# Tuning an antibody against a cold-shock domain

The target is a CSD (cold-shock domain)-containing protein: MPTGTVKWFNTTKGYGFIAPEGGGSDVFVHISAVERSGLTGLADDQKVSFELAEGRDGRQMASDLKLL

The starting binder is an antibody Fv: VH: QVQLLESGGKLVKPGGSLRLSCAASGFTISDYLMIWIRQAPGKGLEWISYIFADLSVGIYADSLMGRFTISRDNAKNSLYLQMNSLRTEDTAVYYCARRKLQRNSKGESETFIDHWGQGTLVTVSS VL: DIVMTQSPLSLPVTPGEPASISCRSSQSLLDTNGKTYLEWYLQKPGQSPQLLIYLVSKRYSGVPDRFSGSGSGTDFTLKISRVEAEDAGVYYCMQMNIESITFGGGTKVEIK

Predicted starting complex, target first:
């Protein structure tokens, strides 16, 4: 299970980014994935676990989020 | 067959606003990641914004600092760029572009910009 | 933010001779999915840009095999094995990650 730390999340814009544990590129997360995970938003510096799902553009995005 | 036609470029004064349009034909615009890119006269290419295929979420170049908004109208099969607080350095040819997704023989996703429009000229001058 | 630096800025070439264009990124372009979204575009005089190479080294449909791309991490190269008159124009490298798209400054290839 990938894990990371929320870099920032903006509920007005409807998206944010997670810094993955172990480095690498930040992972995009859309508010719809946050809501499907039973959450209303993500706080800066919140540790999370997540799955990677491929969007229609072929890029991976966070899904199935859980607060750690 | 696949065509992208930008329109709406004209002369505007600094501080003004302008909406650019990009009419898509030969494909359904909501199936693709769509991009705005500009080129100032005699200069290189500069990315402005893109919008996800399956989400109404725009990502923007930091240099624009909230002055521009990308949007899509699926009923009109069109992409838009709303430009506010225009500056002389916004003078450029503005292109829309389509980012295609395909799968190779191994089933792996590949993506790239396969079509660009002809561009529309925006001139910002007093 | 990722900075893309191309060299040279201008490249006069005699027809039939090879050309090589360098593109360097300020950080690794390796994405979390193991792919590198580094692309090369050609803008011929008076035209919109056109795709040559995607995923570092894959030629787009219809692009002649005299064009080849290579590199990894932060260092990338476009080579033209035998330059033809129709290859004149400005070449741009481009990176895309989910946060941004960044172009190099361009390399103008001129036929002498």
């Amino acid at each position: 299970m990938p894990t990371g730390t929320v870099k920032w999340f903006n509920t007005t814009k409807g998206y944010g980014f997670i810094a993955p544990e172990g480095g690498g590129s930040d992972v995009f997360v859309h508010i719809s994935a946050v809501e499907r995970s039973g959450l209303t938003g993500l706080a800066d510096d919140q540790k999370v676990s997540f799955e990677l799902a491929e969007g229609r553009d072929g890029r991976q995005m966070a899904s199935d989020l859980k607060l750690l | 067959q696949v065509q992208l036609l930008e329109s709406g470029g004209k002369l505007v004064k600094p501080g003004g606003s302008l909406r650019l349009s990009c009419a898509a034909s030969g494909f359904t615009i909501s199936d693709y990641l769509m991009i705005w890119i500009r080129q100032a006269p005699g200069k290189g290419l500069e990315w402005i914004s893109y919008i996800f295929a399956d989400l109404s979420v725009g990502i923007y170049a930091d240099s624009l600092m909230g002055r521009f908004t990308i949007s899509r109208d699926n009923a009109k099969n069109s992409l838009y760029l709303q430009m506010n607080s225009l500056r002389t350095e916004d003078t450029a040819v503005y292109y829309c572009a389509r980012r295609k997704l395909q799968r190779n023989s191994k089933g792996e996703s590949e993506t790239f910009i396969d079509h660009w429009g002809q561009g529309t000229l925006v001139t910002v001058s007093s | 933010d990722i900075v893309m630096t191309q060299s040279p800025l201008s490249l006069p070439v005699t027809p039939g001779e090879p050309a090589s264009i360098s593109c360097r990124s300020s950080q690794s372009l390796l994405d979390t999915n193991g792919k590198t979204y580094l692309e090369w575009y050609l803008q011929k005089p008076g035209q919109s840009p056109q795709l040559l190479i995607y995923l570092v080294s894959k030629r787009y449909s219809g692009v002649p095999d005299r064009f080849s791309g290579s590199g990894s991490g932060t260092d990338f190269t476009l080579k033209i094995s035998r330059v033809e008159a129709e290859d004149a124009g400005v070449y741009y490298c481009m990176q895309m990650n989910i946060e941004s798209i960044t172009f190099g400054g361009g390399t103008k290839v001129e036929i002498k």

The site combines an aromatic strand surface (Tyr15, Phe17, Phe28 and His30, with Met61 nearby) and a charged turn running from Glu54 to Arg59. Antibody residues always carry HC or LC, for heavy or light chain, and unprefixed residues belong to the target. Numbering is sequential along each chain.

No experiments stand behind these structures and binding outcomes; all are predictions. Each trial starts from the parent sequence, the best design so far.

## Trial 1: HC L101S

HC Leu101, in CDR-H3, rests against Asp57 and Gly58. The predicted affinity conferred by L101S about equals that of the parent sequence, which stays in place. Serine keeps the Asp57 contact and gives up Gly58, suggesting that leucine's bulk adds little here.

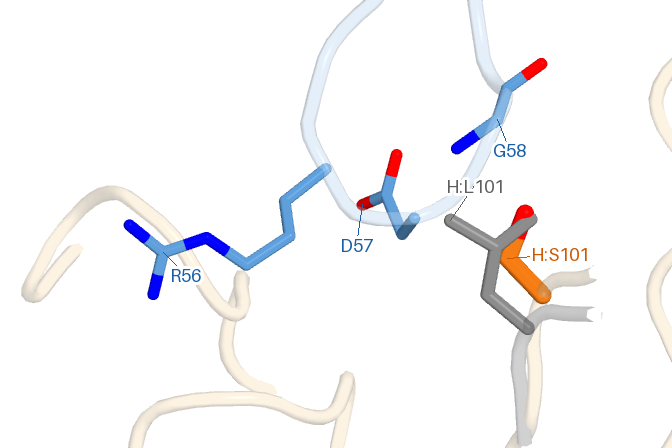
HC L101S beside Arg56, Asp57 and Gly58, with the old side chain gray, the new one orange and target residues blue. Throughout, dashed lines are the polar contacts of just the one model drawn; a bond that most other predictions lack is treated as absent in the text.

## Trial 2: HC F52L and D54Y

In CDR-H2, HC Phe52 lies against Phe28, Asp57 and Met61, and HC Asp54 against Arg56. With both mutations, the antibody is predicted to bind far more loosely, and they are dropped. No reliable bound structure emerges, so contacts cannot explain the loss.

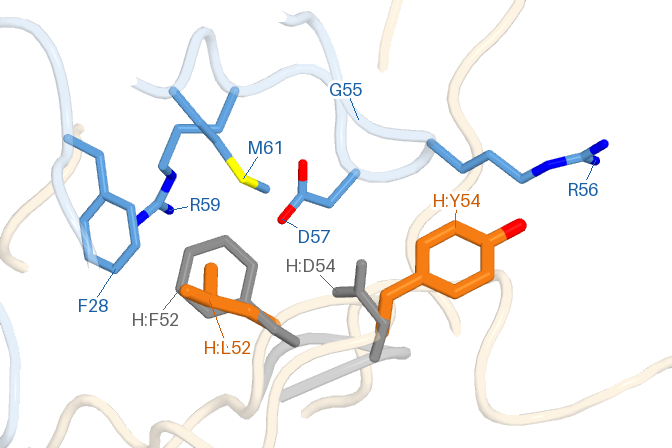
HC F52L and D54Y with Phe28, Arg56, Asp57 and Met61.

## Trial 3: HC L101S and T111N, LC T32L

HC Leu101 contacts Asp57 and Gly58, HC Thr111 grazes Asp57, and LC Thr32 in CDR-L1 sits against Ser25. Predicted affinity for the trio: improved, so all three carry forward.

LC Leu32 reaches a hydrophobic patch of Pro20, Phe50 and Leu52. HC Ser101 keeps Asp57, HC Asn111 brushes Gly58 and Arg59, and HC Ala53 gains a backbone hydrogen bond to Asp57. Covering the greasy patch is a plausible source of the gain, though LC T32L is not tested alone.

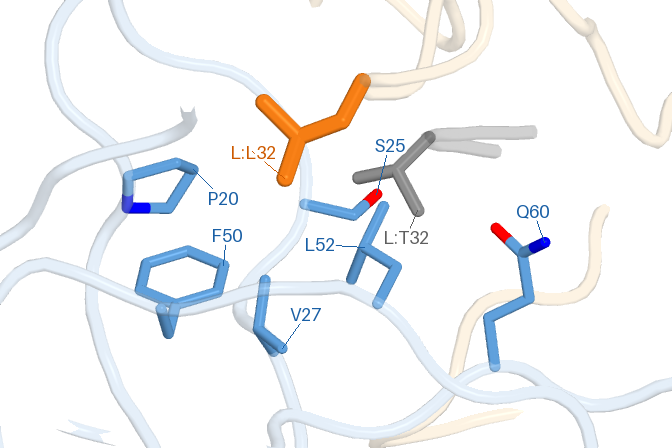
LC T32L with Pro20, Ser25, Phe50 and Leu52.

## Trial 4: HC G58A, LC L32F and E99P

HC Gly58 skims Tyr15, and LC Leu32 covers the hydrophobic patch. LC Glu99, in CDR-L3, pairs with Lys7 and touches Phe17 and Asp26. The variant's computed affinity trails that of the parent sequence, so it is set aside.

HC Ala58 still only skims Tyr15, LC Phe32 trades Phe50 for Pro2, and LC Pro99 keeps only Phe17. A poorer fit on the patch or a stiffened CDR-L3 could be responsible.

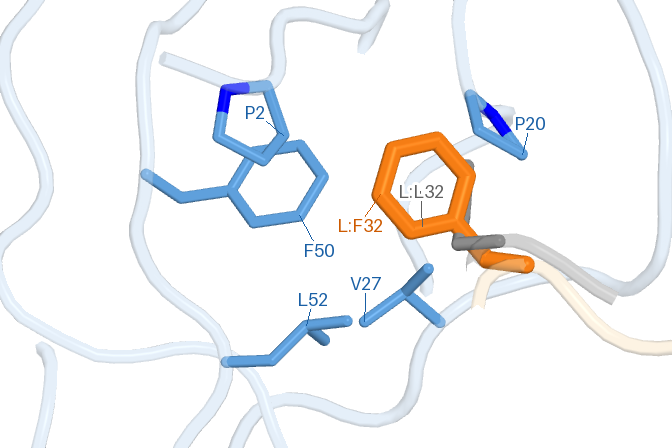
LC L32F with Pro2, Pro20, Phe50 and Leu52.

## Trial 5: HC S30R, F52Y and R103S

The backbone of HC Ser30 hydrogen-bonds to Arg56, HC Phe52 meets Phe28 and Met61, and HC Arg103 forms a salt bridge with Glu54. Once these mutations are made, modelled binding is much looser, and the parent sequence stands. The complex is too uncertain to read; charge repulsion, a buried hydroxyl and the missing salt bridge are all candidates.

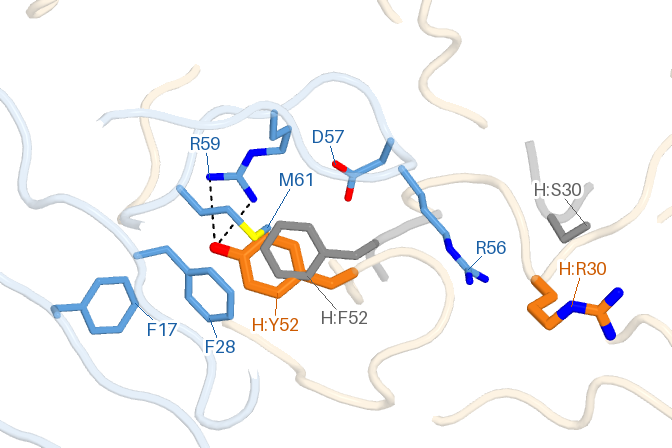
HC F52Y and S30R with Phe28, Arg56 and Met61.

## Trial 6: HC I59T, LC I98Y

Both isoleucines lie on the aromatic surface, HC Ile59 on Tyr15 and LC Ile98 on Phe17 and Phe28. Expected affinity for the pair: reduced, and neither is kept.

LC Tyr98 holds both rings and hydrogen-bonds to the Arg59 backbone, but HC Thr59 hardly reaches Tyr15, and HC Asp54 loses its bond to the Arg56 backbone. These losses may outweigh the new bond.

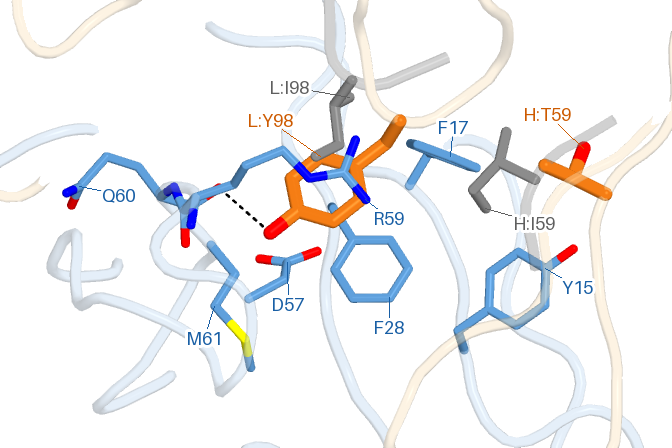
LC I98Y and HC I59T with Tyr15, Phe17, Phe28 and Arg59.

## Trial 7: HC D31P and L55I

HC Asp31, in CDR-H1, forms a salt bridge with Arg56, while HC Leu55 contacts Phe28, His30 and Met61. The predicted affinity of this pair exceeds that of the parent sequence, and both are retained.

HC Ile55 keeps the same partners. HC Pro31 leans on Arg56 without the charge pairing, and HC Ser30 gains a hydrogen bond to that arginine. Proline may steady the loop, or isoleucine may fit more snugly; the trial cannot separate them.

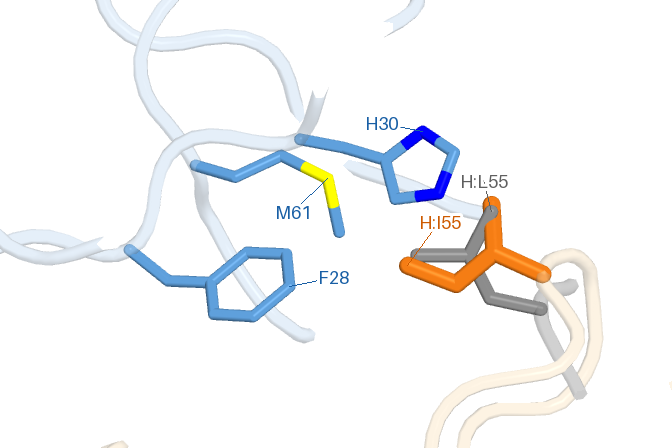
HC L55I with Phe28, His30 and Met61.

## Trial 8: HC S30D

HC Ser30 hydrogen-bonds to Arg56 through both backbone and side chain. With S30D, the antibody is expected to bind about as before, so serine stays. Aspartate keeps the backbone bond and makes a salt bridge, perhaps gaining no more than it costs to strip water from the charge.

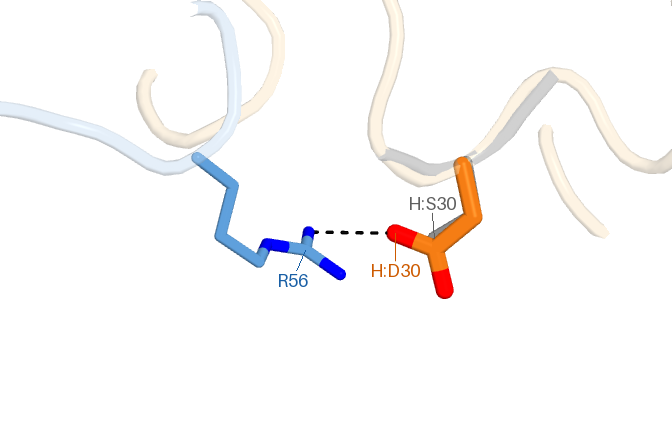
HC S30D beside Arg56.

## Trial 9: HC Y32W, I55G and S109N

HC Tyr32 grazes Asp57, HC Ile55 covers Phe28, His30 and Met61, and HC Ser109 hydrogen-bonds to Glu54. Predicted affinity for this set: severely compromised, and it is discarded.

HC Trp32 and HC Gly55 make no lasting contact, HC Asn109 only brushes Glu54 and Gly58, and CDR-H1 lets go of Arg56. The loss probably reflects weakening on both halves of the site.

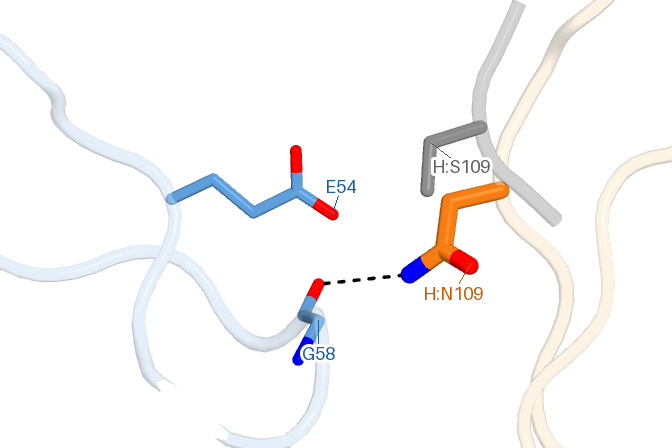
HC S109N with Glu54 and Gly58.

## Trial 10: HC D54N

HC Asp54 grips Arg56 through packing, a salt bridge and a hydrogen bond to its backbone. The computed affinity with D54N falls below that of the parent sequence, so aspartate remains.

Asparagine makes only glancing contacts, and HC Ser30 also loses its side-chain bond to Arg56. Since the two residues are nearly the same size, the negative charge is likely what matters.

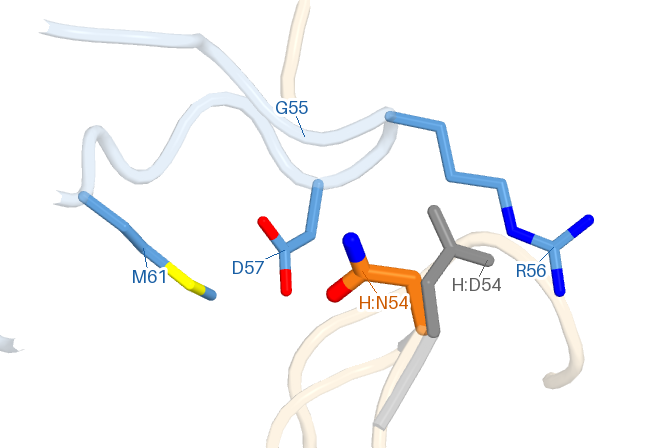
HC D54N with Gly55, Arg56, Asp57 and Met61.

## Trial 11: HC V57I, LC I98A and E99R

HC Val57 touches Tyr15 and Phe28, and LC Ile98 touches Phe17, Phe28 and Arg59. LC Glu99 lies on Phe17, attracted by Lys7 but close to the like-charged Asp26. With these mutations, the antibody is predicted to bind more tightly, and this becomes the parent sequence.

HC Ile57 extends to His30, while LC Ala98 keeps only Phe17. LC Arg99 reverses the electrostatics, pairing with Asp26 while sitting near Lys7. Fuller packing in CDR-H2 or the new pairing may help, but neither is isolated.

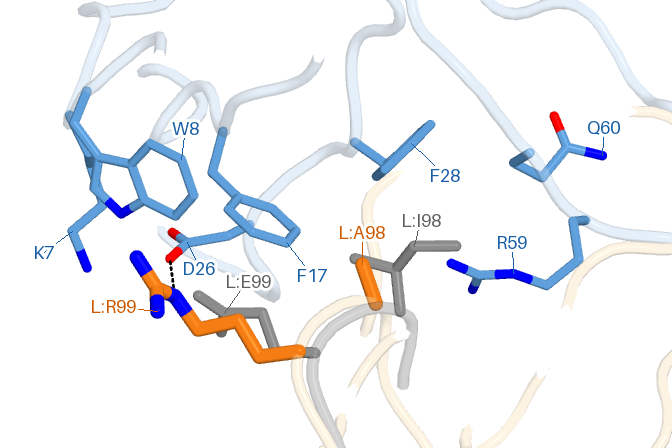
LC E99R and I98A with Lys7, Phe17, Asp26 and Phe28.

## Trial 12: LC N97Y

LC Asn97 makes only light contact with Ser25 and Arg59. Modelled affinity for N97Y: sharply reduced, so asparagine is kept.

Tyrosine settles on Ser25 and hydrogen-bonds to its backbone, but LC Ala98 loses Phe17 and LC Arg99 loses its bridge to Asp26. The large ring seems to win its own contacts by displacing its CDR-L3 neighbors.

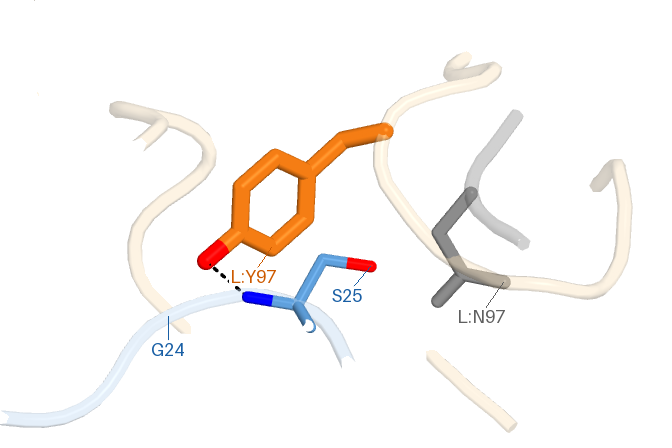
LC N97Y with Gly24 and Ser25.

## Trial 13: HC I57D, LC L32Y and N97V

HC Ile57 sits on Tyr15, Phe28 and His30, LC Leu32 covers the hydrophobic patch, and LC Asn97 skims Ser25 and Arg59. The variant's predicted affinity lags far behind that of the parent sequence, and it is dropped. There is no trustworthy complex to inspect, though placing a charge against aromatic rings is plausibly costly.

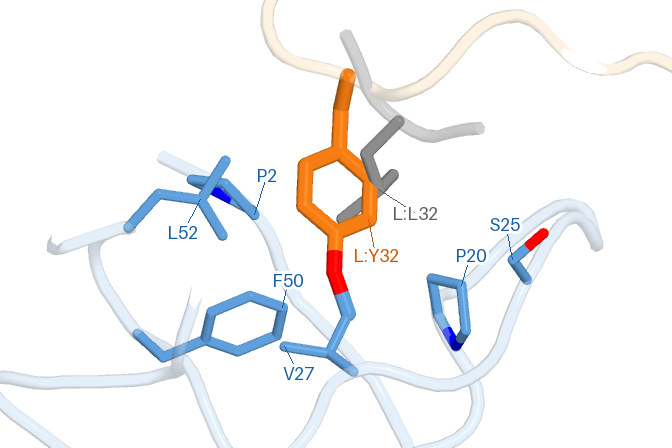
LC L32Y with Pro20, Phe50 and Leu52.

## Trial 14: HC Y32F, F52P and G58L

HC Phe52 presses on Phe28, Arg59 and Met61, while HC Tyr32 and HC Gly58 graze Asp57 and Tyr15, respectively. Once all three change, computed binding is far looser, leaving the parent sequence unchanged.

HC Pro52 scarcely reaches Asp57 and Arg59, the other two lose contact, and the bonds from HC Ser30 and the salt bridge from HC Asp54 to Arg56 disappear. Every variant replacing HC Phe52 fares badly, which suggests an anchoring role, although each includes other mutations.

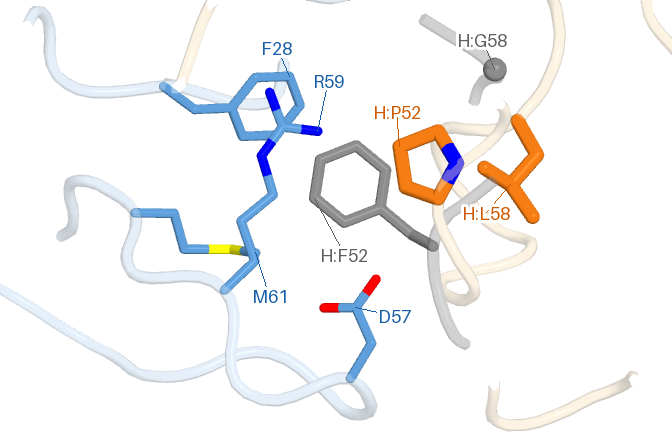
HC F52P and G58L with Phe28, Asp57, Arg59 and Met61.

## Trial 15: LC D31Q

LC Asp31 pairs with Arg59 in the starting design but now merely brushes Ser25. Predicted affinity for D31Q: improved, and it carries forward.

Glutamine has no stable target contact, so the benefit is probably indirect. LC Asn33 now meets Gln60, and HC Asn111 hydrogen-bonds to the Gly58 backbone. Other contacts lapse and HC Arg99 nears the like-charged Arg59, so the structure explains the gain only partly.

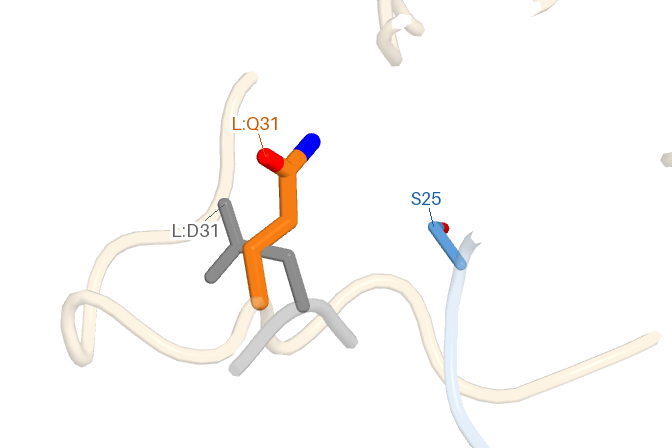
LC D31Q with Ser25.

## Trial 16: HC L33F and I55T, LC Y37N

HC Leu33 lies against Asp57 and Arg59, HC Ile55 against His30 and Met61, and LC Tyr37 just reaches Arg59. The expected affinity of this set falls far short of the parent sequence's, and it is not kept.

HC Phe33 retains its partners, but HC Thr55 loses Met61 and LC Asn37 loses touch. Contacts with Arg56 and Phe28 weaken elsewhere. As in trial 9, a less hydrophobic HC position 55 may contribute.

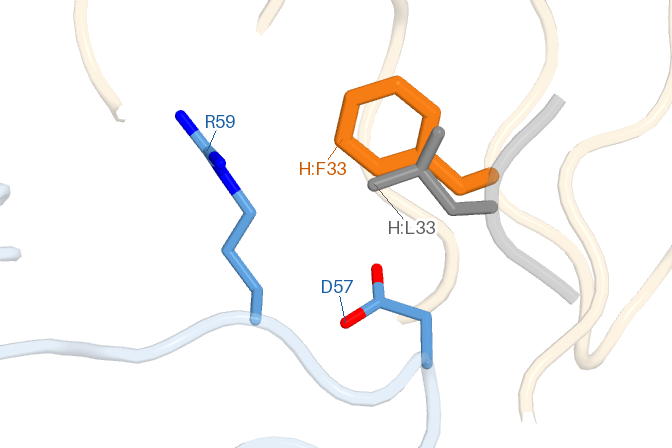
HC L33F with Asp57 and Arg59.

## Trial 17: HC S30T and R103W, LC Y37F

The HC Ser30 backbone bonds to Arg56, HC Arg103 pairs with Glu54, and LC Tyr37 grazes Arg59. With these mutations, the antibody is modelled to bind more loosely, so none is adopted.

HC Thr30 only brushes Arg56, and neither new aromatic residue holds the target. Losing polar links to the charged turn is a likely cause.

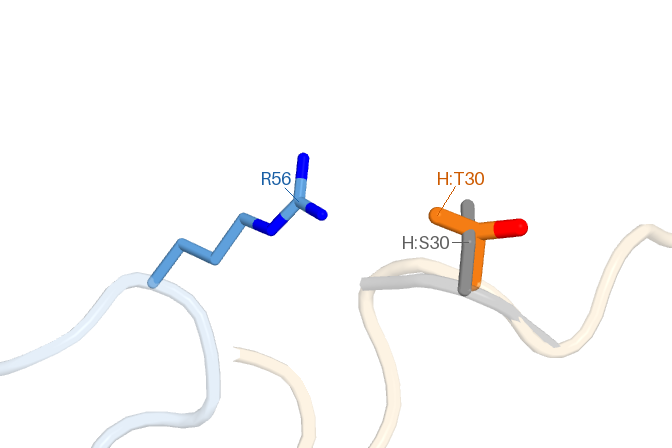
HC S30T beside Arg56.

## Trial 18: HC I57Y

HC Ile57 nestles among Tyr15, Phe28 and His30. The predicted affinity conferred by I57Y trails that of the parent sequence by a wide margin, so isoleucine stays.

Tyrosine keeps Tyr15 but leaves Phe28 and His30, hydrogen-bonding to the Lys13 backbone instead. HC Phe52 and HC Ile55 both lose Met61, and HC Ile59 loses Phe28. The ring appears too large for this spot, disturbing packing across CDR-H2.

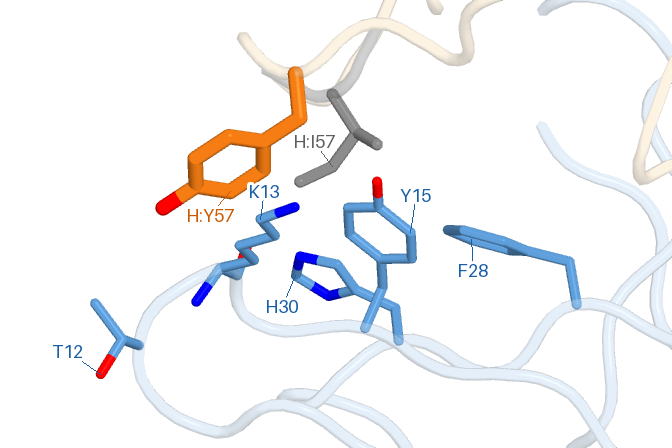
HC I57Y with Lys13, Tyr15, Phe28 and His30.

## What this target wants

The best design comes from trial 15 and is predicted to bind far better than the start. It carries HC D31P, L55I, V57I, L101S and T111N, with LC D31Q, T32L, I98A and E99R.

Its sequence is: VH: QVQLLESGGKLVKPGGSLRLSCAASGFTISPYLMIWIRQAPGKGLEWISYIFADISIGIYADSLMGRFTISRDNAKNSLYLQMNSLRTEDTAVYYCARRKSQRNSKGESENFIDHWGQGTLVTVSS VL: DIVMTQSPLSLPVTPGEPASISCRSSQSLLQLNGKTYLEWYLQKPGQSPQLLIYLVSKRYSGVPDRFSGSGSGTDFTLKISRVEAEDAGVYYCMQMNARSITFGGGTKVEIK

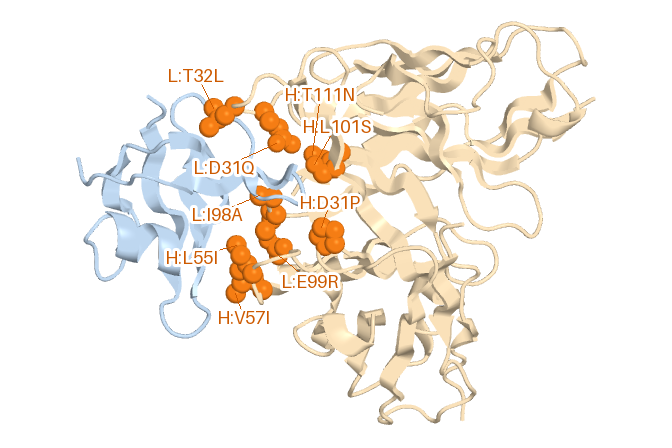
The final complex, with the target pale blue, the binder pale orange and side chains that differ from the start as orange spheres.

On the aromatic surface and Met61, the predictions favor a closely fitted, hydrophobic CDR-H2: phenylalanine at HC 52 and isoleucines at HC 55, 57 and 59. They also favor leucine at LC 32, against Pro20 and Phe50. Most of these preferences come from combined mutations, so individual credit is tentative.

At the charged turn, they favor complementary partners, most clearly a negative charge at HC 54 for Arg56. The best design also keeps HC Arg103 and HC Ser109 on Glu54, and HC Asn111 on Gly58 and Arg59. HC 30 accepts serine or aspartate, and HC 101 leucine or serine.

The predictions argue against neutralizing HC Asp54, making the CDR-H2 hydrophobes smaller or more polar, and placing tyrosine at HC 57 or LC 97, where a new hydrogen bond comes at the expense of neighboring contacts.